# Reading a nanobody interface with an ASCH domain protein

The target is an ASCH domain-containing protein from Paenibacillaceae, possibly one domain of the full protein. The site is a mostly helical surface in its C-terminal half.

Target sequence: MLFKGYILEGIANSTISLAFRRWSKARVKKGSQLHTSIGLIEIMSIVIVADTEITESDVVLAGFSTRSALFKELDSFSQEGDIYRIGVSRVGADPREELRERDILTDAEWSNLLIRLGRLDRASSSGPWTSEFLKLIDKHPGVRSTELAAAIGWETEKLKLNVRKLKNLGLTISLGTGYQISPRGKALMDKF

The binder is a nanobody, numbered sequentially along its chain rather than by an antibody scheme.

Starting sequence: QVQLQESGGGLVQAGGSLRLSCAASGSTLGIVDTGWYRQAPGKEREFVAAIELGGDTKYADSVKGRFTISRDNAKNTVYLQMNSLKPEDTAVYYCAVKLFLNLSKLYWGQGTQVTVSS

Here is the predicted structure of the unmutated complex.
């Protein structure tokens, strides 16, 4: 199982955590370790999925801008066989899960997160923004920051600074182009 | 759904005090702002005081120094302590909340009458 250079960069910085393959049989298993130019990569999971089970979040976590780009890549591996969704991670990554993956919180932890978002909104001279940015990013994964800013009447650099504050709370993920909602950010939006 | 129940209104002489309560029930976890508003007969509803989830408070200029908003998290209740009451404070007092992801909408209680006699 081989990875393109930009995929390896994404795995190394934790922006990519999935790979998709079409195989007639599984070529790796959970716990397999792969030698790469960034060190060892471990297979964290492997499951057969239907094409309808592949979410927009999955597409982005696999390093693709669009669903069609992912399916074009799948067809290059094989014309036949099952679609495998494969979790990948660099060996020696902090086993404490990335904050963006912490999507099961107690009521007290949810309240503390809402307090922190309220502080960010209160500090803004442009008024409250955190919930609107989360909705915007959830609706428009992978859209350029210039386009997001224009859509809501913000200056691009100010939008980028504020999205970084959401990223520091583990709520968003920066992509090669644009952003997406993290598992933690999605849980927040679904909770309320 | 969130539900709000106001209490503590009534008749009081000028210079007196009342404490209003707003008890929240149902889906209360998402409440990020709780406020008091009032409406006198023939007038528009106006802001009185608010407390944010983190504890920060705001007051209308007309009540600053006389009214104090506070919260008891264990009871899911927000209080408005009203001191040095004036006849001009006579109104129906409403509790209202904002919910996360719905910040453009206020969710209102039924209101409680406060009457300050001279």
């Amino acid at each position: 199982m081989l990875f393109k250079g930009y995929i390896l960069e994404g795995i190394a910085n934790s922006t990519i955590s999935l790979a998709f393959r079409r195989w007639s049989k599984a070529r790796v298993k959970k716990g397999s370790q792969l030698h790469t130019s960034i060190g060892l990569i471990e297979i964290m999971s492997i499951v057969i999925v239907a094409d309808t089970e592949i979410t927009e979040s999955d597409v982005v976590l696999a390093g693709f801008s669009t669903r069609s780009a992912l399916f074009k890549e799948l067809d290059s591996f094989s014309q036949e066989g099952d679609i495998y969704r494969i979790g990948v991670s660099r060996v020696g990554a902090d086993p404490r899960e990335e904050l963006r993956e912490r999507d099961i919180l107690t009521d007290a932890e949810w309240s503390n997160l809402l307090i922190r978002l309220g502080r960010l909104d209160r500090a803004s001279s442009s008024g409250p923004w955190t919930s609107e940015f989360l909705k915007l990013i959830d609706k428009h994964p992978g859209v350029r920051s210039t386009e997001l800013a224009a859509a809501i009447g913000w200056e691009t650099e100010k939008l980028k600074l504020n999205v970084r504050k959401l990223k520091n709370l583990g709520l968003t993920i920066s992509l090669g182009t644009g952003y997406q909602i993290s598992p933690r950010g999605k849980a927040l939006m679904d909770k309320f | 759904q969130v539900q709000l129940q106001e209490s503590g209104g009534g008749l009081v002489q000028a210079g007196g005090s009342l404490r209003l309560s707003c008890a929240a029930s149902g889906s209360t976890l998402g409440i990020v702002d709780t406020g008091w508003y009032r409406q006198a007969p023939g007038k528009e509803r106006e802001f009185v005081a608010a407390i944010e989830l983190g504890g920060d408070t705001k007051y209308a200029d007309s009540v600053k120094g006389r009214f104090t908003i506070s919260r008891d998290n264990a009871k899911n209740t927000v209080y408005l302590q009203m001191n040095s009451l004036k006849p001009e404070d006579t109104a129906v007092y409403y509790c209202a909340v904002k919910l996360f992801l719905n910040l453009s909408k206020l969710y209102w209680g039924q209101g409680t009458q406060v009457t300050v006699s001279s």

All structures and binding effects here are computed, not measured. Each mutant is made from, and compared with, the best design so far, called the current lead.

## 1. L29R/F100L

I'm tempted to drop L29R/F100L from the panel. Would that mean missing a better predicted binder? No, drop it; predicted binding declines sharply.

In the starting design, CDR1's L29 rests against target D107, W110 and F192, while CDR3's F100 meets target L114, L117, S131, L188 and F192. The mutant cannot be placed reliably. Adding charge and removing a ring may both spoil this largely nonpolar fit.

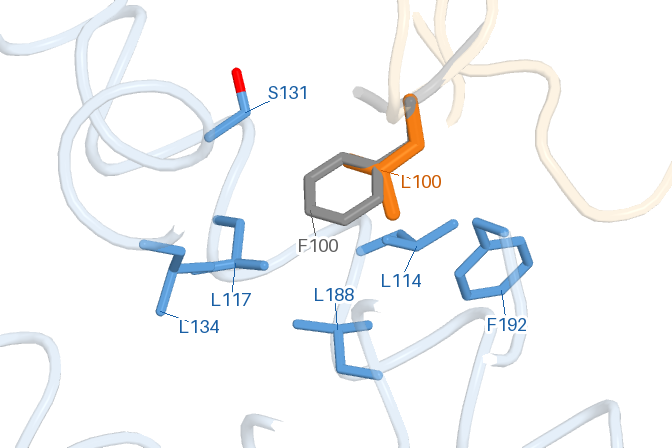
F100L overlaid on the earlier pose near target L114, L117 and F192, with the old side chain gray, the new one orange and target residues blue. In every panel, a dashed line is a polar contact in that particular model; the discussion ignores those that don't recur across predictions.

## 2. L53I/L101R

Does L53I/L101R make the modelled binder stickier? No, far less sticky.

CDR2's L53 lies against target L114 and I115. CDR3's L101 contacts target S131, K135, M189 and F192, and its backbone hydrogen-bonds to K135. No dependable binding arrangement emerges afterward. Arginine may be repelled by that lysine, or isoleucine's branching may fit poorly.

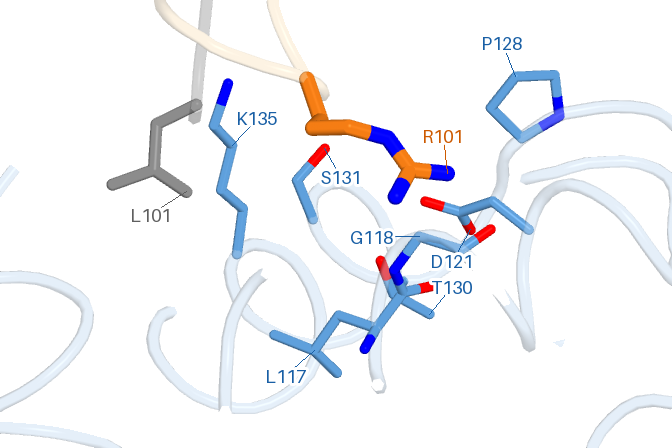
L101R overlaid on the earlier pose near target D121, S131 and K135.

## 3. L29I/L53F

After L29I/L53F, is the binder predicted to bind more or less avidly? Much less avidly, it seems.

The original leucines cover target W110 and F192 (from position 29) and L114 and I115 (from 53); the mutant's position is uncertain. Both replacements are hydrophobic, suggesting that shape matters at one or both sites.

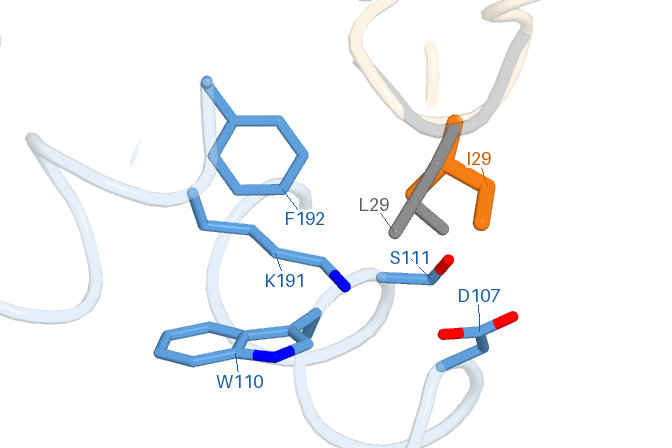
L29I overlaid on the earlier pose near target D107, W110 and F192.

## 4. L29K/F100R

If L29K/F100R were built, would it be expected to beat the current lead? Probably not; it would fall far short.

Binder L29 and F100 both touch target F192 amid other hydrophobic residues, and their replacement leaves no credible model of the complex. Burying positive charges there is plausibly costly, even with target D107 near position 29.

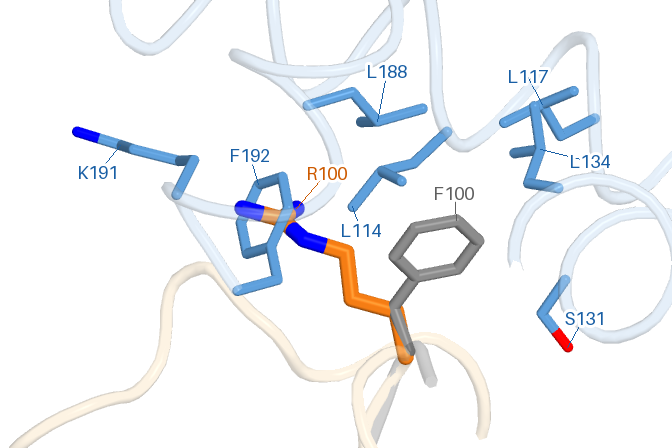
F100R overlaid on the earlier pose near target L114, L188 and F192.

## 5. G54T

Imagine a binder that differs from the current lead only by G54T. How would its predicted affinity compare? It would be higher, and this mutant becomes the current lead.

CDR2's G54 only grazes target I115, whereas threonine settles against target G118 and R119. Its short, branched side chain probably fills the space that the target's glycine leaves open. That apparently outweighs losing binder E52's close packing with target R122 and F100's contact with target S131.

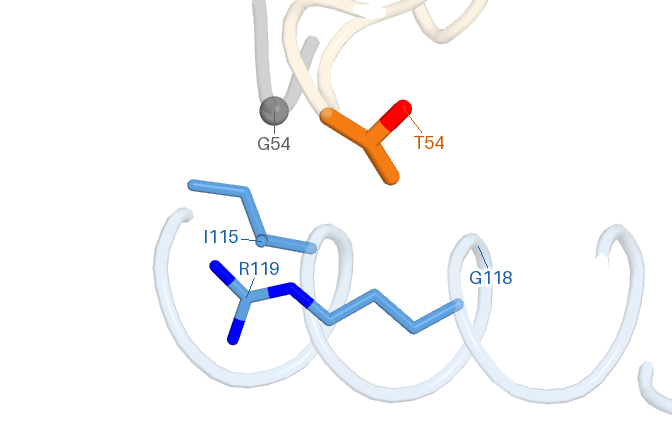
G54T beside target I115, G118 and R119.

## 6. L29V/F100W/L101G

Relative to the current lead, would L29V/F100W/L101G be expected to raise or lower binding? Lower it greatly, most likely.

Binder V29 keeps the leucine's partners. W100 adds contacts with target S131 and L134 and a hydrogen bond to T130. G101 retains the backbone bond to target K135 but gives up all of L101's packing. Shrinking two side chains may cost more than the larger ring supplies.

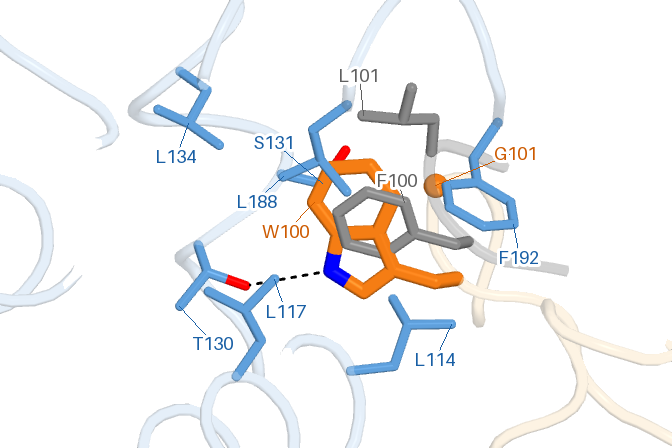
F100W/L101G with target L114, T130, S131, L134 and F192.

## 7. F100W

Would leaving F100W off the panel mean missing a better predicted binder? No, drop it; predicted binding declines.

Compared with phenylalanine, W100 additionally reaches target S131, L134 and M189, hydrogen-bonding to T130 and, through a backbone bond, to S131. Binder L103 picks up target P128. However, binder L29, T54 and D56 lose packing with target W110, G118 and R122, respectively, so the bulkier ring may unseat the other loops. The milder decline suggests that L29V, L101G or both added to mutant 6's loss.

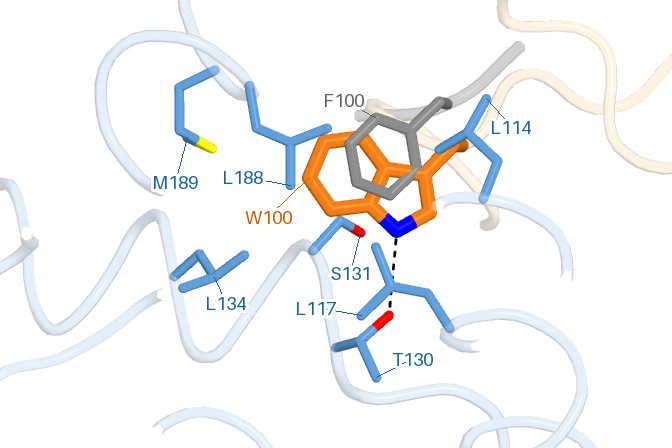
F100W among target L114, T130, S131, L134 and M189.

## 8. D56F/N102S/L103P

Does D56F/N102S/L103P make the binder stickier in the predictions? Yes, stickier, and all three substitutions enter the current lead.

CDR2's F56 gives up aspartate's salt bridge but still lies against target R122, possibly through a cation–π interaction. In CDR3, S102 brushes target K135 where asparagine had no steady partner, P103 skims S131 much as leucine did, and F100 regains target S131. Proline may stiffen the loop, but no substitution can be credited individually.

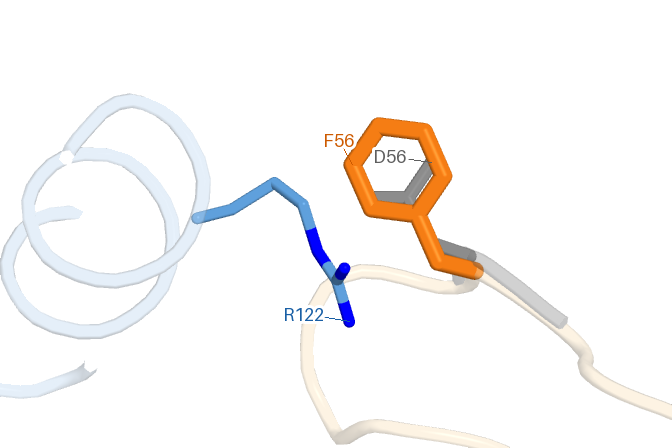
D56F beside target R122.

## 9. F100W

After F100W in this background, is the binder predicted to bind more or less avidly? Apparently neither; binding looks unchanged, and the current lead keeps F100.

Tryptophan again adds target L134 and M189 and the hydrogen bonds to T130 and S131. Meanwhile, binder L29 loses target W110, and L101 loses target S131 and M189. Gains and losses seem to cancel, and the contrast with mutant 7 suggests that the surrounding loops matter.

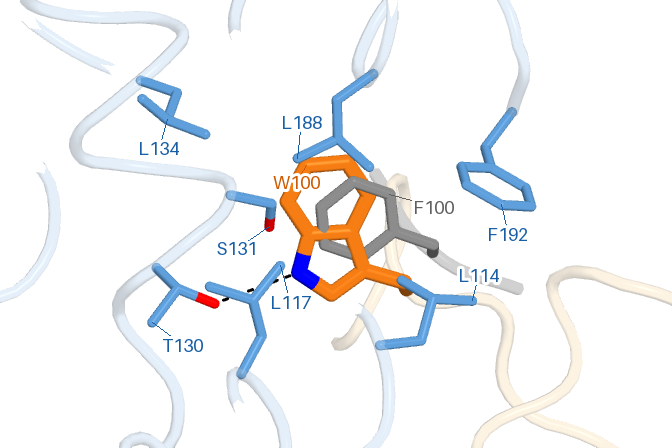
F100W among target L117, T130, S131, L134 and L188.

## 10. T54N/F100T

Assuming T54N/F100T were built, should we expect it to outbind the current lead? Probably not; it would trail by a wide margin.

Binder T54 sits against target G118 and R119, and F100 fills the patch around target L114, L117 and L188. The mutant finds no trustworthy position. Threonine is probably too small and polar to replace that ring, though asparagine may contribute.

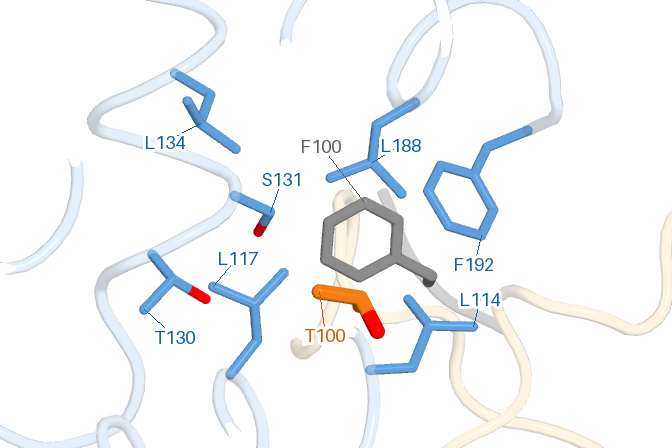
F100T near target L114, L117, L188 and F192.

## 11. T54N

Suppose T54N is the only difference from the current lead. How would the computed affinity compare? It would be lower.

Binder N54 makes only glancing contact with target I115, G118 and R119, suggesting that threonine's compact shape and methyl group suit this spot. Elsewhere, F100 gains target L134 and L101 loses target S131. The smaller setback implicates F100T in mutant 10's larger one.

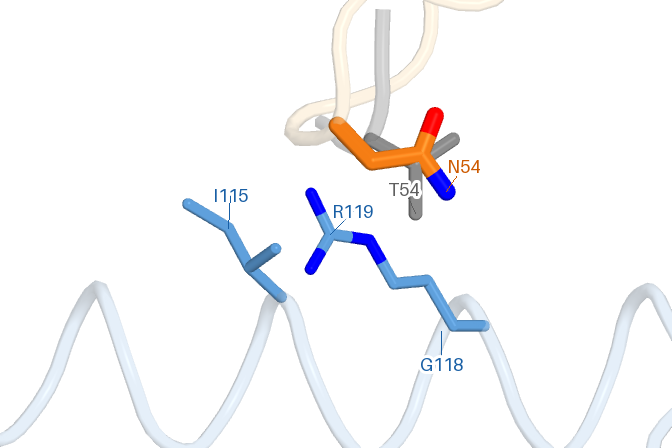
T54N beside target I115, G118 and R119.

## 12. L29Y/L101W

Would L29Y/L101W be expected to raise or lower binding relative to the current lead? Lower it, most likely.

Binder Y29 gains a hydrogen bond to target D107 but leaves W110. W101 spreads onto target L134 and L188, while neighboring F100 gains L134 but loses L188 and F192. The adjacent rings may compete for one surface, although either substitution could be responsible.

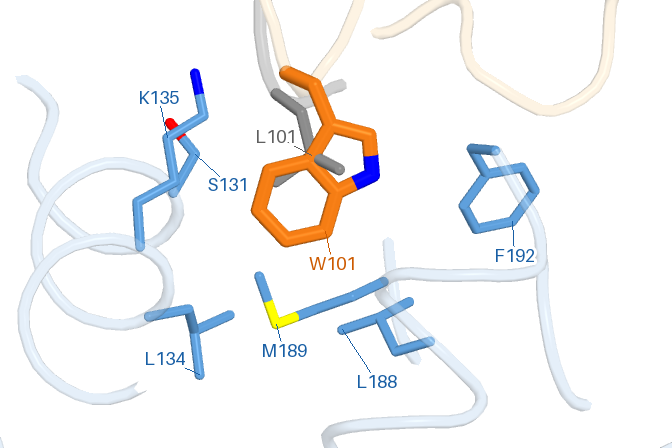
L101W among target L134, K135, L188, M189 and F192.

## 13. D33F/F100W

If I skip D33F/F100W, do I miss a better predicted binder? Yes, keep it; it is modelled to bind better and becomes the current lead.

W100 again extends to target L134 and M189 and hydrogen-bonds to T130 and S131. Binder P103 now meets target P128, while L101 loses target S131 and M189. Since F100W alone was neutral in mutant 9, D33F appears to make the difference, at least alongside tryptophan. The contacts do not explain why: neither residue at this CDR1 position steadily touches the target.

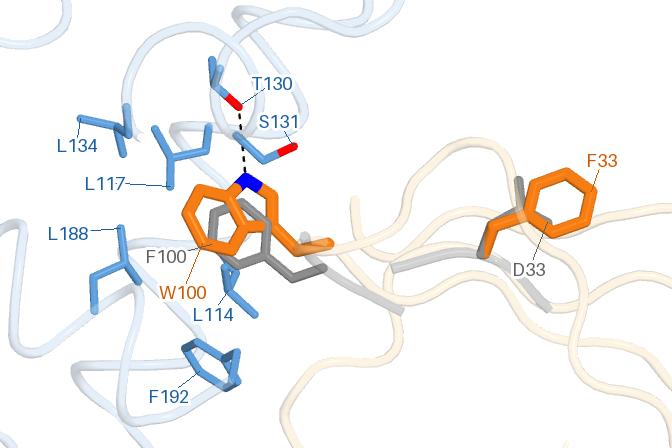
D33F/F100W with target L114, T130, S131, L134 and L188.

## 14. L29F/E52R/F56L

Is the modelled binder any stickier with L29F/E52R/F56L? No, it is much less sticky.

In the current lead, L29 contacts target D107, W110 and F192, while CDR2's E52 forms a salt bridge with target R122 and F56 leans against that arginine. The mutant's placement is unresolved. Charge reversal at 52 could turn attraction into repulsion, but the other substitutions may also hurt.

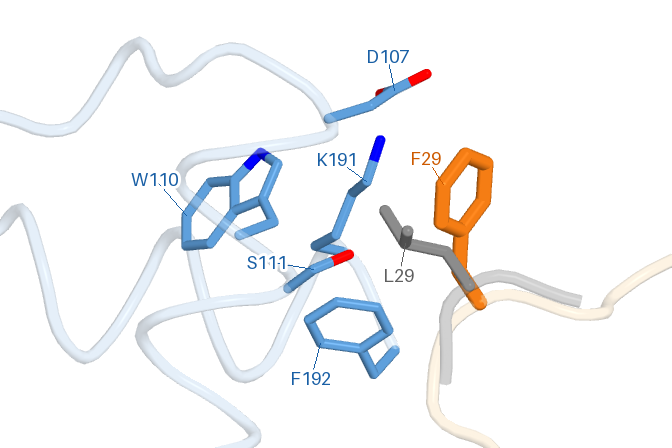
L29F near target D107, W110 and F192.

## 15. L99G/L101S

With L99G/L101S, is predicted binding more or less avid? More avid, it seems, so both substitutions join the current lead.

CDR3 position 99 has no steady target contact before or after. S101 keeps the backbone hydrogen bond to target K135 but sheds leucine's packing against it, and W100 loses target F192. These contacts do not account for the gain. Smaller neighbors might let the loop accommodate tryptophan with less strain.

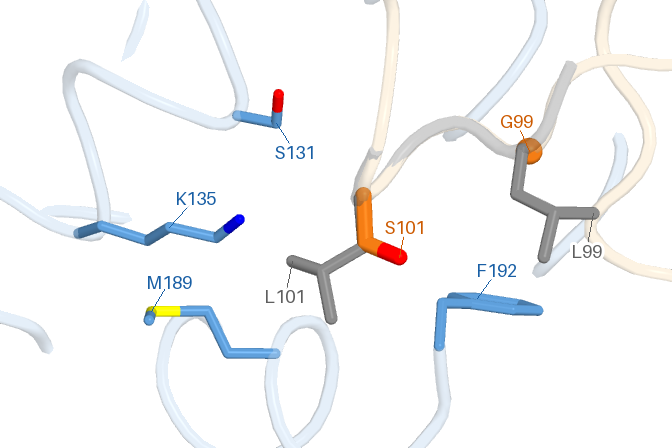
L99G/L101S near target S131, K135, M189 and F192.

## 16. F56E/W100T

Would F56E/W100T, if built, be predicted to beat the current lead? Probably not; it would fall far behind.

Binder F56 covers target R122, and W100 supplies broad hydrophobic contact plus hydrogen bonds to target T130 and S131. No convincing complex is predicted without them. Glutamate could pair with the arginine, as aspartate once did, so losing the ring at 100 is the likelier cause, echoing mutant 10.

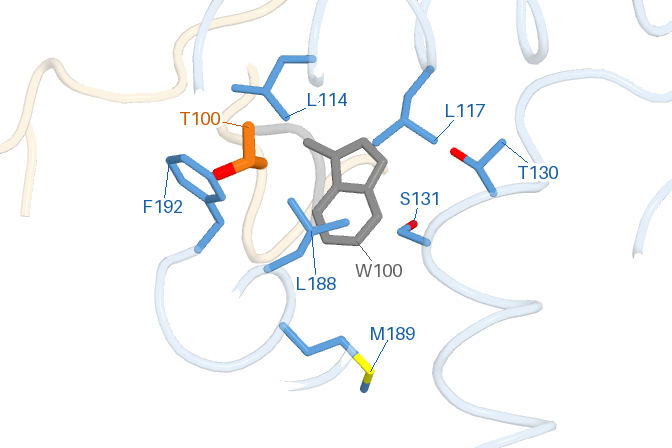
W100T overlaid on the earlier pose near target L114, L117, T130 and L188.

## 17. V32A/L53N

Picture the current lead with only V32A/L53N changed. How would its predicted affinity compare? It would be much lower.

CDR1's V32 lightly touches target L114, while L53 rests on L114 and I115. The mutant cannot be positioned with any certainty. Alanine is shorter and asparagine polar, so together they probably leave these hydrophobic residues poorly covered.

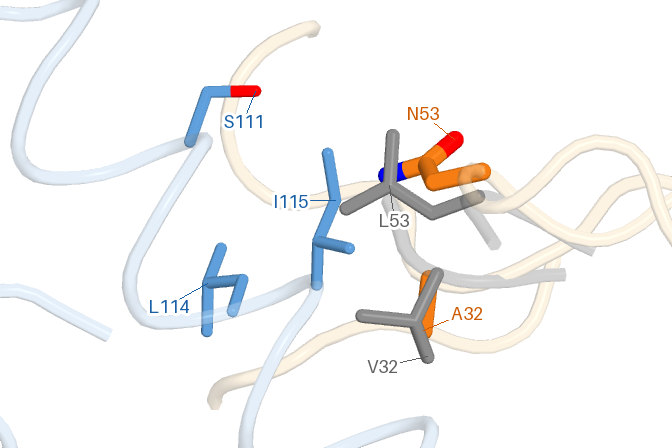
V32A/L53N overlaid on the earlier pose near target S111, L114 and I115.

## What the target wants from a binder

The best design overall is mutant 15, carrying D33F/G54T/D56F/L99G/F100W/L101S/N102S/L103P. It is predicted to bind far better than the start, with a confidently modelled interface.

Final sequence: QVQLQESGGGLVQAGGSLRLSCAASGSTLGIVFTGWYRQAPGKEREFVAAIELTGFTKYADSVKGRFTISRDNAKNTVYLQMNSLKPEDTAVYYCAVKGWSSPSKLYWGQGTQVTVSS

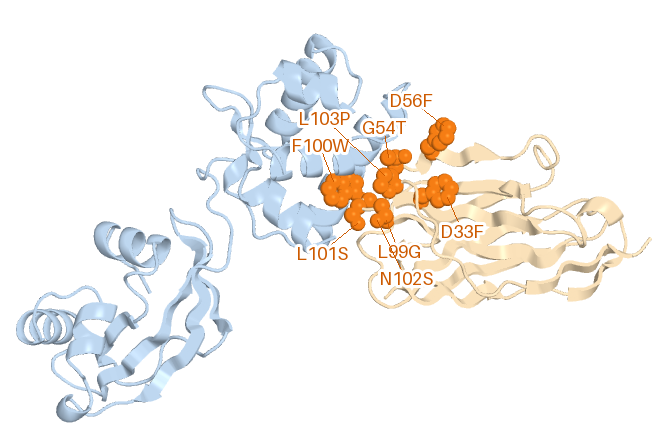
The final complex, with the target pale blue, the binder pale orange and side chains that differ from the start as orange spheres.

The predictions favor an aromatic anchor at binder position 100, against target L114, L117 and L188. Tryptophan offers extra reach and hydrogen bonds to target T130 and S131, but features in a gain only when introduced with F33. Nearby, position 101 can be a small serine, at least alongside G99, and still make its backbone bond to target K135. P103 rests on target P128.

In the other loops, the favored designs keep leucine at 29 for target W110 and F192, and at 53 for target L114 and I115, although neither was changed alone. Compact threonine at 54 suits target G118 and R119 better than glycine or asparagine. Target R122 is met by an acid at 52 and a ring at 56.

The predictions argue against small or charged residues at 100, reshaping the leucines at 29 and 53, and placing positive charge beside target R122 or K135, though these warnings come from combined substitutions. They also caution against adding bulk for the sake of new contacts when it loosens the rest of the interface.